# Design review: an antibody Fv against an Spx/MgsR family regulator

The starting design is an antibody Fv modelled against a Bacillota transcriptional regulator of the Spx/MgsR family. Its heavy chain rests on an acidic, partly nonpolar helical surface, while CDR-H3 and the light chain reach neighboring charged residues. All structures and binding effects here are computed, not measured.

Target: MKLICYKRCSTCKGVEKILDEKNISYELRDIKDENPTREELKAWHEKSGYDIKRFFNTSGKIYREENLKDKLKDMSLEEKYDLLATDGMIVKRPILFTDDDKILVGPDVKKYLESL

Starting design: VH: QITLKESGPTLVKPTQTLTLTCTVSGFSLTNYIVNWIRQPPGKALEWLGVIISAGLKFYNAAFMSRLTITKDNSKNQVVLTMNNMDPVDTATYYCARTDPNRRIRGMDYWGQGTLVTVSS VL: DIQMTQSPSSLSASVGDRVTITCKASQDIDDNLAWYQQKPGKAPKLLIYDASKRFTGVPDRFSGSGYGTDFTFTISSLQPEDIATYFCQQYSISRQTFGQGTKLEIK

The predicted pose of the binder on its target:
Amino acid sequence: MKLICYKRCSTCKGVEKILDEKNISYELRDIKDENPTREELKAWHEKSGYDIKRFFNTSGKIYREENLKDKLKDMSLEEKYDLLATDGMIVKRPILFTDDDKILVGPDVKKYLESL
Amino acid sequence: QITLKESGPTLVKPTQTLTLTCTVSGFSLTNYIVNWIRQPPGKALEWLGVIISAGLKFYNAAFMSRLTITKDNSKNQVVLTMNNMDPVDTATYYCARTDPNRRIRGMDYWGQGTLVTVSS
Amino acid sequence: DIQMTQSPSSLSASVGDRVTITCKASQDIDDNLAWYQQKPGKAPKLLIYDASKRFTGVPDRFSGSGYGTDFTFTISSLQPEDIATYFCQQYSISRQTFGQGTKLEIK
């Protein structure tokens, strides 16, 4: 599996602990140090079946300070990919890529791992 | 070679509109972010704003009533327009790049800057 | 707005000295801070980003540290070519702000 997290996120550390306890092999990527590219975000979104809003860190500083809740309503999908690619701290974490080719975001990651 | 170069008038009268063009080379505006920054003589740098796309711009609130930033990806140009210039707007104006793809959120490449003097 | 306050505003040191400059943010910015070197008549150059990461090609005598509100920039052994003004910059929110600068001179 592949896991995308932020190194200082307690939720992400909880997910890493579940993976370790279940003896699941995974590759770790830090969302801030290795932020997703525009091309990756588009591919992940299209594959995941989520609404694009699920990829936004709605509890983040930038989301609140820029009032993205309202601004996103007037943005095209392509502009949303551009915005998500500007800073990894805008992107929702954790993100899990499962061995059966699924992409899970946020709370769905822990829920899935606990069901194994 | 990555370059940014500011061009436009060096002398503007009070109340006039300033238009500056940042011409870039060695990278695509589609994949990179260009910021505008100014520095009054002997003073701190002031961030003015950034354009990510035609519908996605962020401006310094202190300037947003008179500031417009546009870009043309095919011409490799980012244009700053600032209305109602005042002598306090005398500064060196820079454009500078942010590279989101290499995870460098500082401004890694700057233009040489252009001094704009606002006086009668 | 997030204000960035640098200390000192100027300093003078000898070649080989260890130089320390501090930057304080008016609110928590995590590690979203860069340091720049600006020589007279020139554009700033990026030295440090994300508080502690050295930009490509920057000599290892330049370093940074900090998290939250208090940040430190260090030159471990001052060289003659390090005469410049040094600025910090925050990018924790979209409206970016710079410190007022620290002018570094060599005795």

Binder residues carry H: or L: for the heavy or light chain, and target residues have no prefix. Numbering is sequential along each chain.

CDR-H2 lies across Met75, Glu79, Asp82 and Leu83, and all three heavy-chain CDRs meet Thr86. CDR-H3 follows the loop from Lys32 to Asn35. The light chain forms salt bridges with Lys32, Asp33 and Lys61, and CDR-L3 touches Glu65 and Glu66. Each design is compared with the parent sequence, meaning the best one so far.

## 1. H:p.Gly55Lys

H:Gly55 in CDR-H2 hydrogen-bonds to Glu79 through its backbone. With lysine here, predicted binding is essentially unchanged, and the parent sequence stays. The backbone bond survives and the new side chain leans on Glu79 without forming a salt bridge, which may be why it adds little.

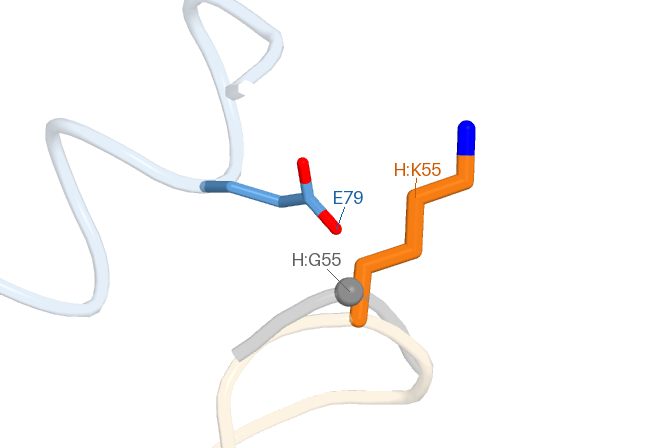
H:p.Gly55Lys beside Glu79, with the old residue in gray, the new side chain in orange and the target in blue. Here and below, any dashes link polar atoms that lie close in one sampled model; the text follows the consensus of the predictions, so the two can differ.

## 2. H:p.Leu56Gln

H:Leu56 in CDR-H2 nestles against Met75 and Leu83. Glutamine is expected to reduce affinity sharply and is dropped. The complex can no longer be modelled reliably, but a polar amide plausibly suits these nonpolar neighbors poorly.

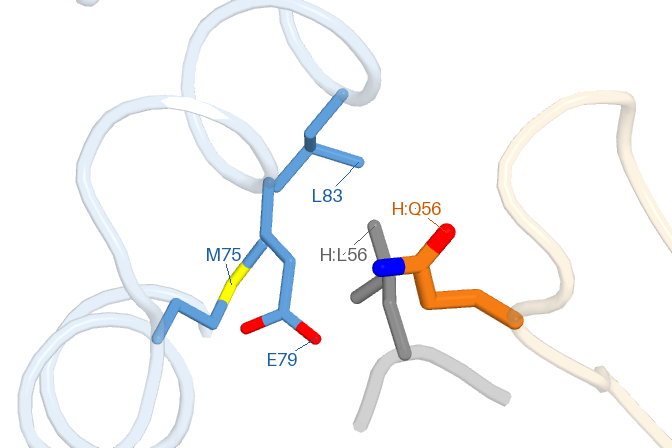
H:p.Leu56Gln with Met75, Glu79 and Leu83.

## 3. H:p.Ile33Leu/H:p.Pro100Leu

H:Ile33 in CDR-H1 and H:Pro100 in CDR-H3 both touch Thr86, and the proline backbone hydrogen-bonds to Asn35. The pair is computed to be favorable and enters the parent sequence. H:Leu100 keeps the Thr86 contact but loses the bond, while H:Leu33 only grazes Thr86. These contacts do not explain the gain, and neither substitution can be credited alone.

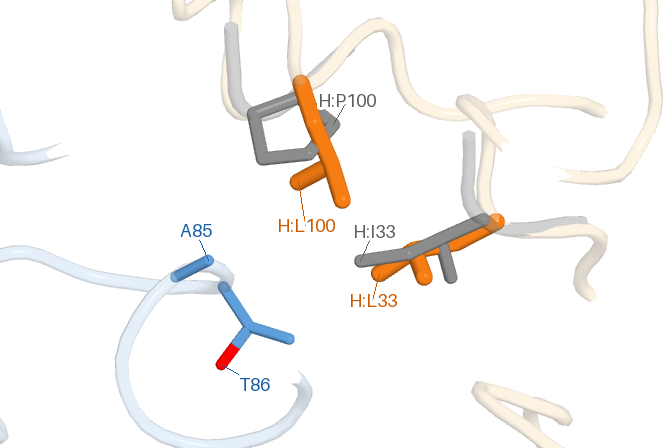
H:p.Ile33Leu/H:p.Pro100Leu near Ala85 and Thr86.

## 4. H:p.Ser53His/L:p.Asp30Glu

H:Ser53 in CDR-H2 now lightly brushes Glu79 and Asp82, and L:Asp30 in CDR-L1 forms a salt bridge with Lys61. Predicted binding is reduced, so neither substitution is kept. Histidine hydrogen-bonds to Asp82, but the longer glutamate leaves Lys61 for a hydrogen bond to Tyr6, and H:Gly55 loses its bond to Glu79. The losses may outweigh the new bonds.

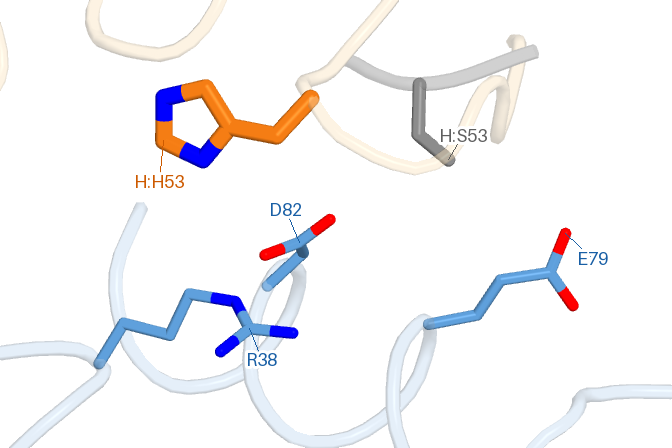
H:p.Ser53His with Arg38, Glu79 and Asp82.

## 5. H:p.Leu100Ile/H:p.Arg105Ile

In CDR-H3, H:Leu100 rests on Thr86, and H:Arg105 skims Asn35, Thr86 and Asp87. The two isoleucines together are expected to hurt and are set aside. H:Ile100 only just reaches Ala85 and Thr86, and H:Ile105 has no lasting partner. Branching near the backbone may fit poorly at the first site, or the second may need a long polar side chain.

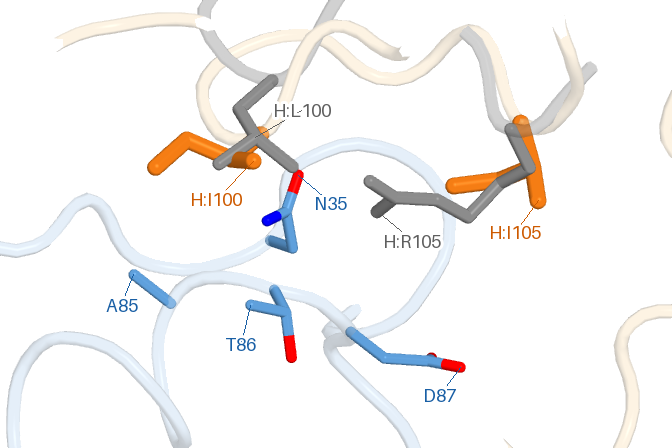
H:p.Leu100Ile/H:p.Arg105Ile with Asn35, Ala85, Thr86 and Asp87.

## 6. L:p.Asn32Gln/L:p.Asp50His

L:Asn32 in CDR-L1 hydrogen-bonds to the target's Lys32, while L:Asp50 in CDR-L2 sits near the similarly charged Asp33. This design is computed to be strongly unfavorable, and the parent sequence stands. No dependable binding geometry emerges. A longer amide could disturb the Lys32 bond, or histidine could crowd the loop, but the effects cannot be separated.

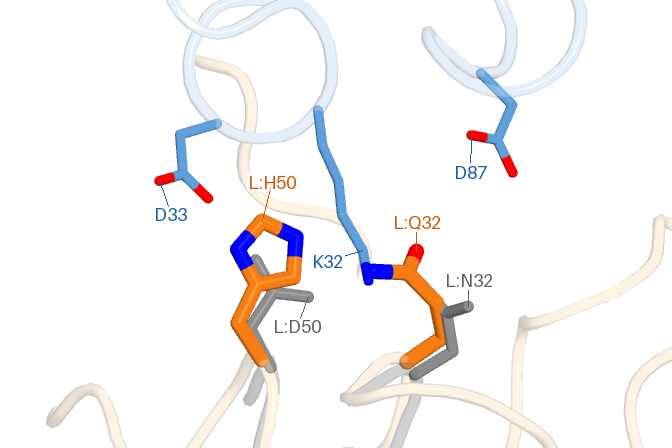
L:p.Asn32Gln/L:p.Asp50His with the target's Lys32, Asp33 and Asp87.

## 7. H:p.Arg105Lys/L:p.Ile93Pro

H:Arg105 has only marginal contact with Asn35, Thr86 and Asp87, and L:Ile93 in CDR-L3 lies against Lys61 and Glu65. Predicted binding is improved, and both substitutions carry forward. Lysine hydrogen-bonds to Asn35, and proline settles against Ile62, Asp87 and Ile90. The binder shifts, bringing H:Ser53 and H:Leu56 onto Asp82. Both the new bonds and proline's more hydrophobic surroundings could contribute.

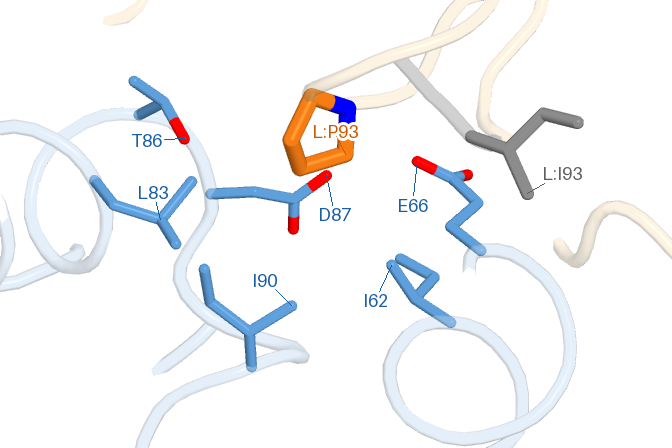
L:p.Ile93Pro near Ile62, Asp87 and Ile90, with the old binder overlaid on the new pose.

## 8. H:p.Arg103Tyr/H:p.Lys105Ser

H:Arg103 in CDR-H3 runs along Glu34 and Asn35, hydrogen-bonding to the latter's backbone and side chain. H:Lys105 also bonds to Asn35. Replacing both is expected to hurt considerably, and the design is dropped. Tyrosine retains only the Glu34 contact, and serine finds no consistent partner. Losing the bonds around Asn35 is the likely cause.

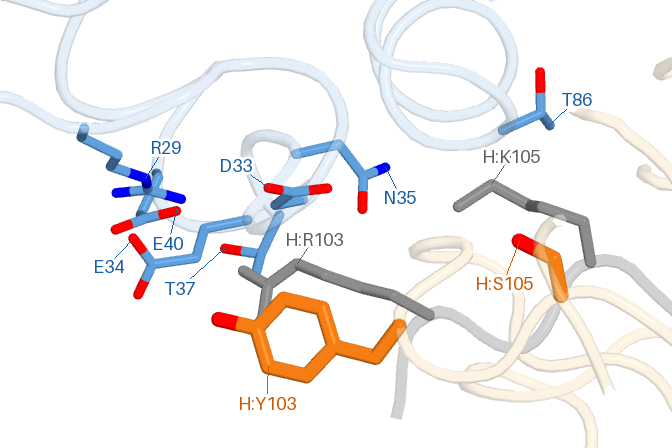
H:p.Arg103Tyr/H:p.Lys105Ser among target residues including Glu34, Asn35, Thr37 and Glu40.

## 9. H:p.Gly55Lys/L:p.Asp28Gln

H:Gly55 now scarcely meets Glu79, while L:Asp28 in CDR-L1 forms a salt bridge with Lys61. The combination is expected to reduce affinity and is not adopted. Lysine remains at the fringe of Glu79, and glutamine touches Lys61 without pairing charges. The lost salt bridge is the likelier cause, since H:p.Gly55Lys alone is neutral in design 1, although on a different parent sequence.

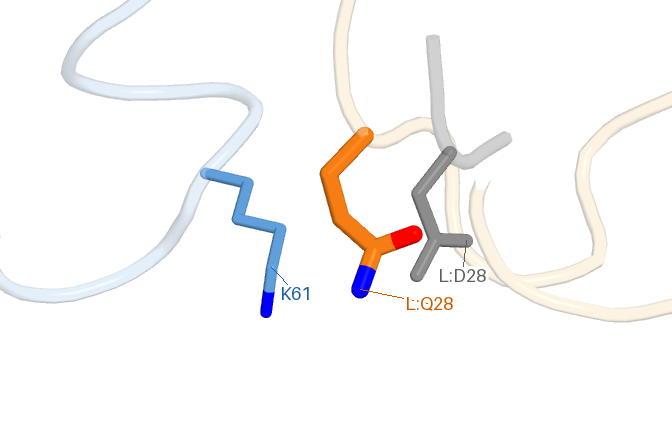
L:p.Asp28Gln beside Lys61.

## 10. H:p.Asp99Tyr/L:p.Pro93Phe

H:Asp99 in CDR-H3 makes no persistent target contact, whereas L:Pro93 meets Ile62, Asp87 and Ile90. The aromatic pair is computed to be unfavorable, leaving the parent sequence in place. Tyrosine also finds no partner. Phenylalanine moves to Lys61 and Glu65, and H:Ser53 and H:Leu56 release Asp82. The larger ring may not fit proline's site, though an indirect effect of tyrosine remains possible.

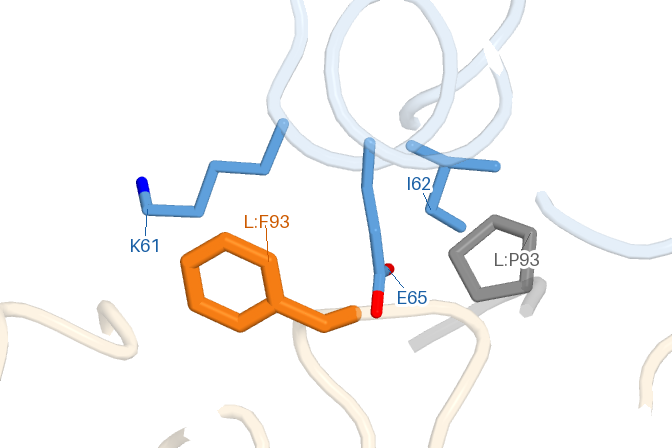
L:p.Pro93Phe with Lys61, Ile62 and Glu65, the old binder superimposed on the new pose.

## 11. L:p.Pro93Ile

This substitution restores the starting isoleucine where proline contacts Ile62, Asp87 and Ile90. Predicted binding is reduced, so proline stays. Isoleucine turns to Glu65, and the same CDR-H2 contacts with Asp82 disappear. Because H:Lys105 is retained, this isolates a predicted benefit from proline. Its compact, rigid ring may shape CDR-L3 for a seating that neither isoleucine nor phenylalanine supports.

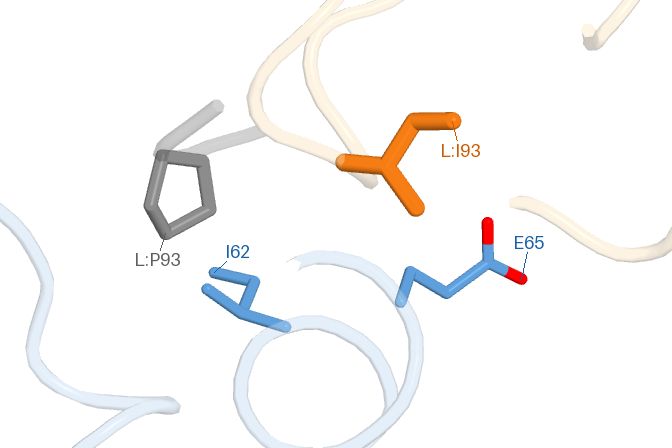
L:p.Pro93Ile with Ile62 and Glu65, the old binder aligned to the new pose.

## 12. L:p.Arg95Gly

L:Arg95 in CDR-L3 lies against Glu66. Glycine is expected to reduce affinity greatly and is not kept. The position loses its hold on the target, and CDR-H2 loses contacts with Asp82 and Lys71. Arginine probably supplies useful positive charge beside an acidic patch, and glycine may also loosen the loop.

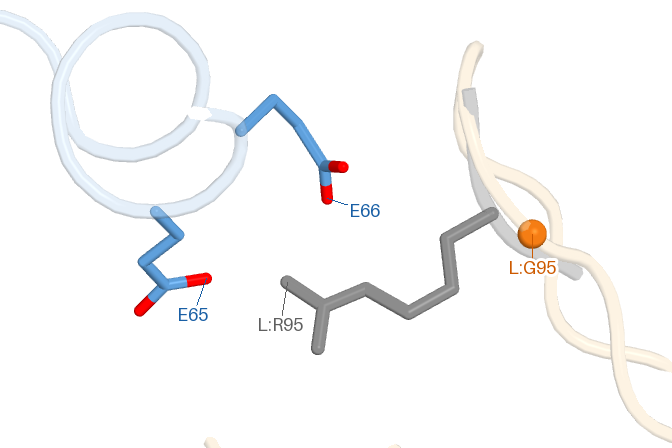
L:p.Arg95Gly beside Glu65 and Glu66.

## 13. H:p.Ile52Leu

H:Ile52 in CDR-H2 touches Asp82 and Thr86. Leucine is expected to help and joins the parent sequence. It keeps only the Asp82 contact, but H:Ala54 now meets Glu78 and bonds to Asp82 through its backbone, and H:Arg103 gains a salt bridge with Glu40. Moving the side-chain branch outward seems to let the heavy chain settle better, despite some lost contacts at H:Ser53 and H:Phe58.

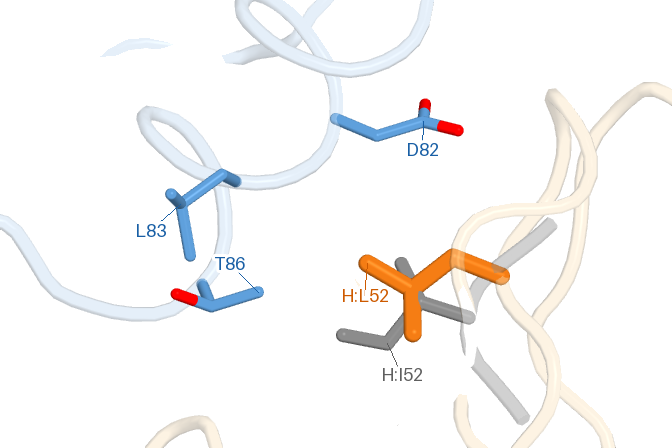
H:p.Ile52Leu with Asp82, Leu83 and Thr86.

## 14. L:p.Asp31Ser

L:Asp31 in CDR-L1 forms a salt bridge with Lys32 but also lies close to the negative Asp33. Serine is expected to enhance affinity and is retained. It makes only glancing contact with Lys32, while H:Lys105 engages Asn35 and Thr86, and L:Pro93 reaches Leu83. Relief from repulsion may be worth more here than the salt bridge.

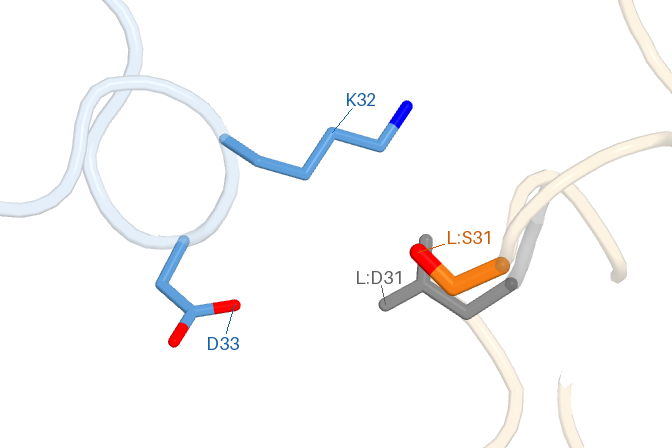
L:p.Asp31Ser beside the target's Lys32 and Asp33.

## The best design and what the target favors

Design 14 is the best overall, with a confidently modelled interface and predicted binding greatly improved over the start. It carries H:p.Ile33Leu/H:p.Ile52Leu/H:p.Pro100Leu/H:p.Arg105Lys and L:p.Asp31Ser/L:p.Ile93Pro.

Final design: VH: QITLKESGPTLVKPTQTLTLTCTVSGFSLTNYLVNWIRQPPGKALEWLGVILSAGLKFYNAAFMSRLTITKDNSKNQVVLTMNNMDPVDTATYYCARTDLNRRIKGMDYWGQGTLVTVSS VL: DIQMTQSPSSLSASVGDRVTITCKASQDIDSNLAWYQQKPGKAPKLLIYDASKRFTGVPDRFSGSGYGTDFTFTISSLQPEDIATYFCQQYSPSRQTFGQGTKLEIK

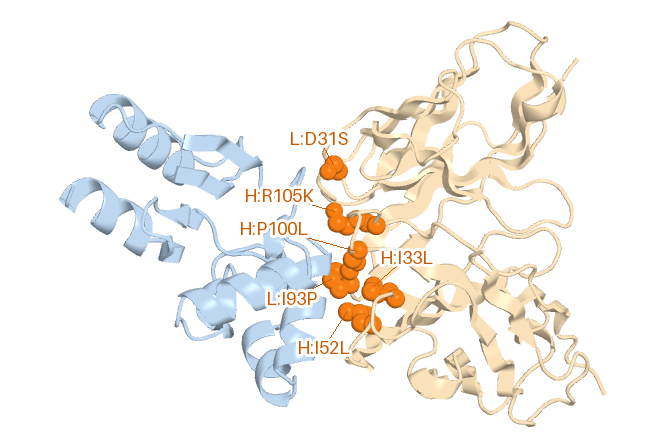
The final complex, with the target in pale blue, the binder in pale orange and side chains that differ from the start as orange spheres.

On the helical surface from Met75 to Thr86, the predictions favor nonpolar side chains, particularly H:Leu52 and H:Leu56. H:Phe58 and H:Leu100 extend this patch, though neither is tested alone, and the CDR-H2 backbone bonds to Asp82. Around Asn35, they favor long, positive hydrogen-bond donors, H:Arg103 and H:Lys105.

In the light chain, they favor rigid L:Pro93, positive L:Arg95 beside Glu65 and Glu66, and small, neutral L:Ser31 near Asp33. Paired substitutions also suggest keeping L:Asp28, L:Asp30, L:Asn32 and L:Asp50, so removing an acid near Asp33 is no guarantee of improvement.

The predictions argue most strongly against putting a polar amide at H:Leu56, stripping the side chain from L:Arg95, giving up both CDR-H3 donors to Asn35, or enlarging L:Asn32 and L:Asp50 together.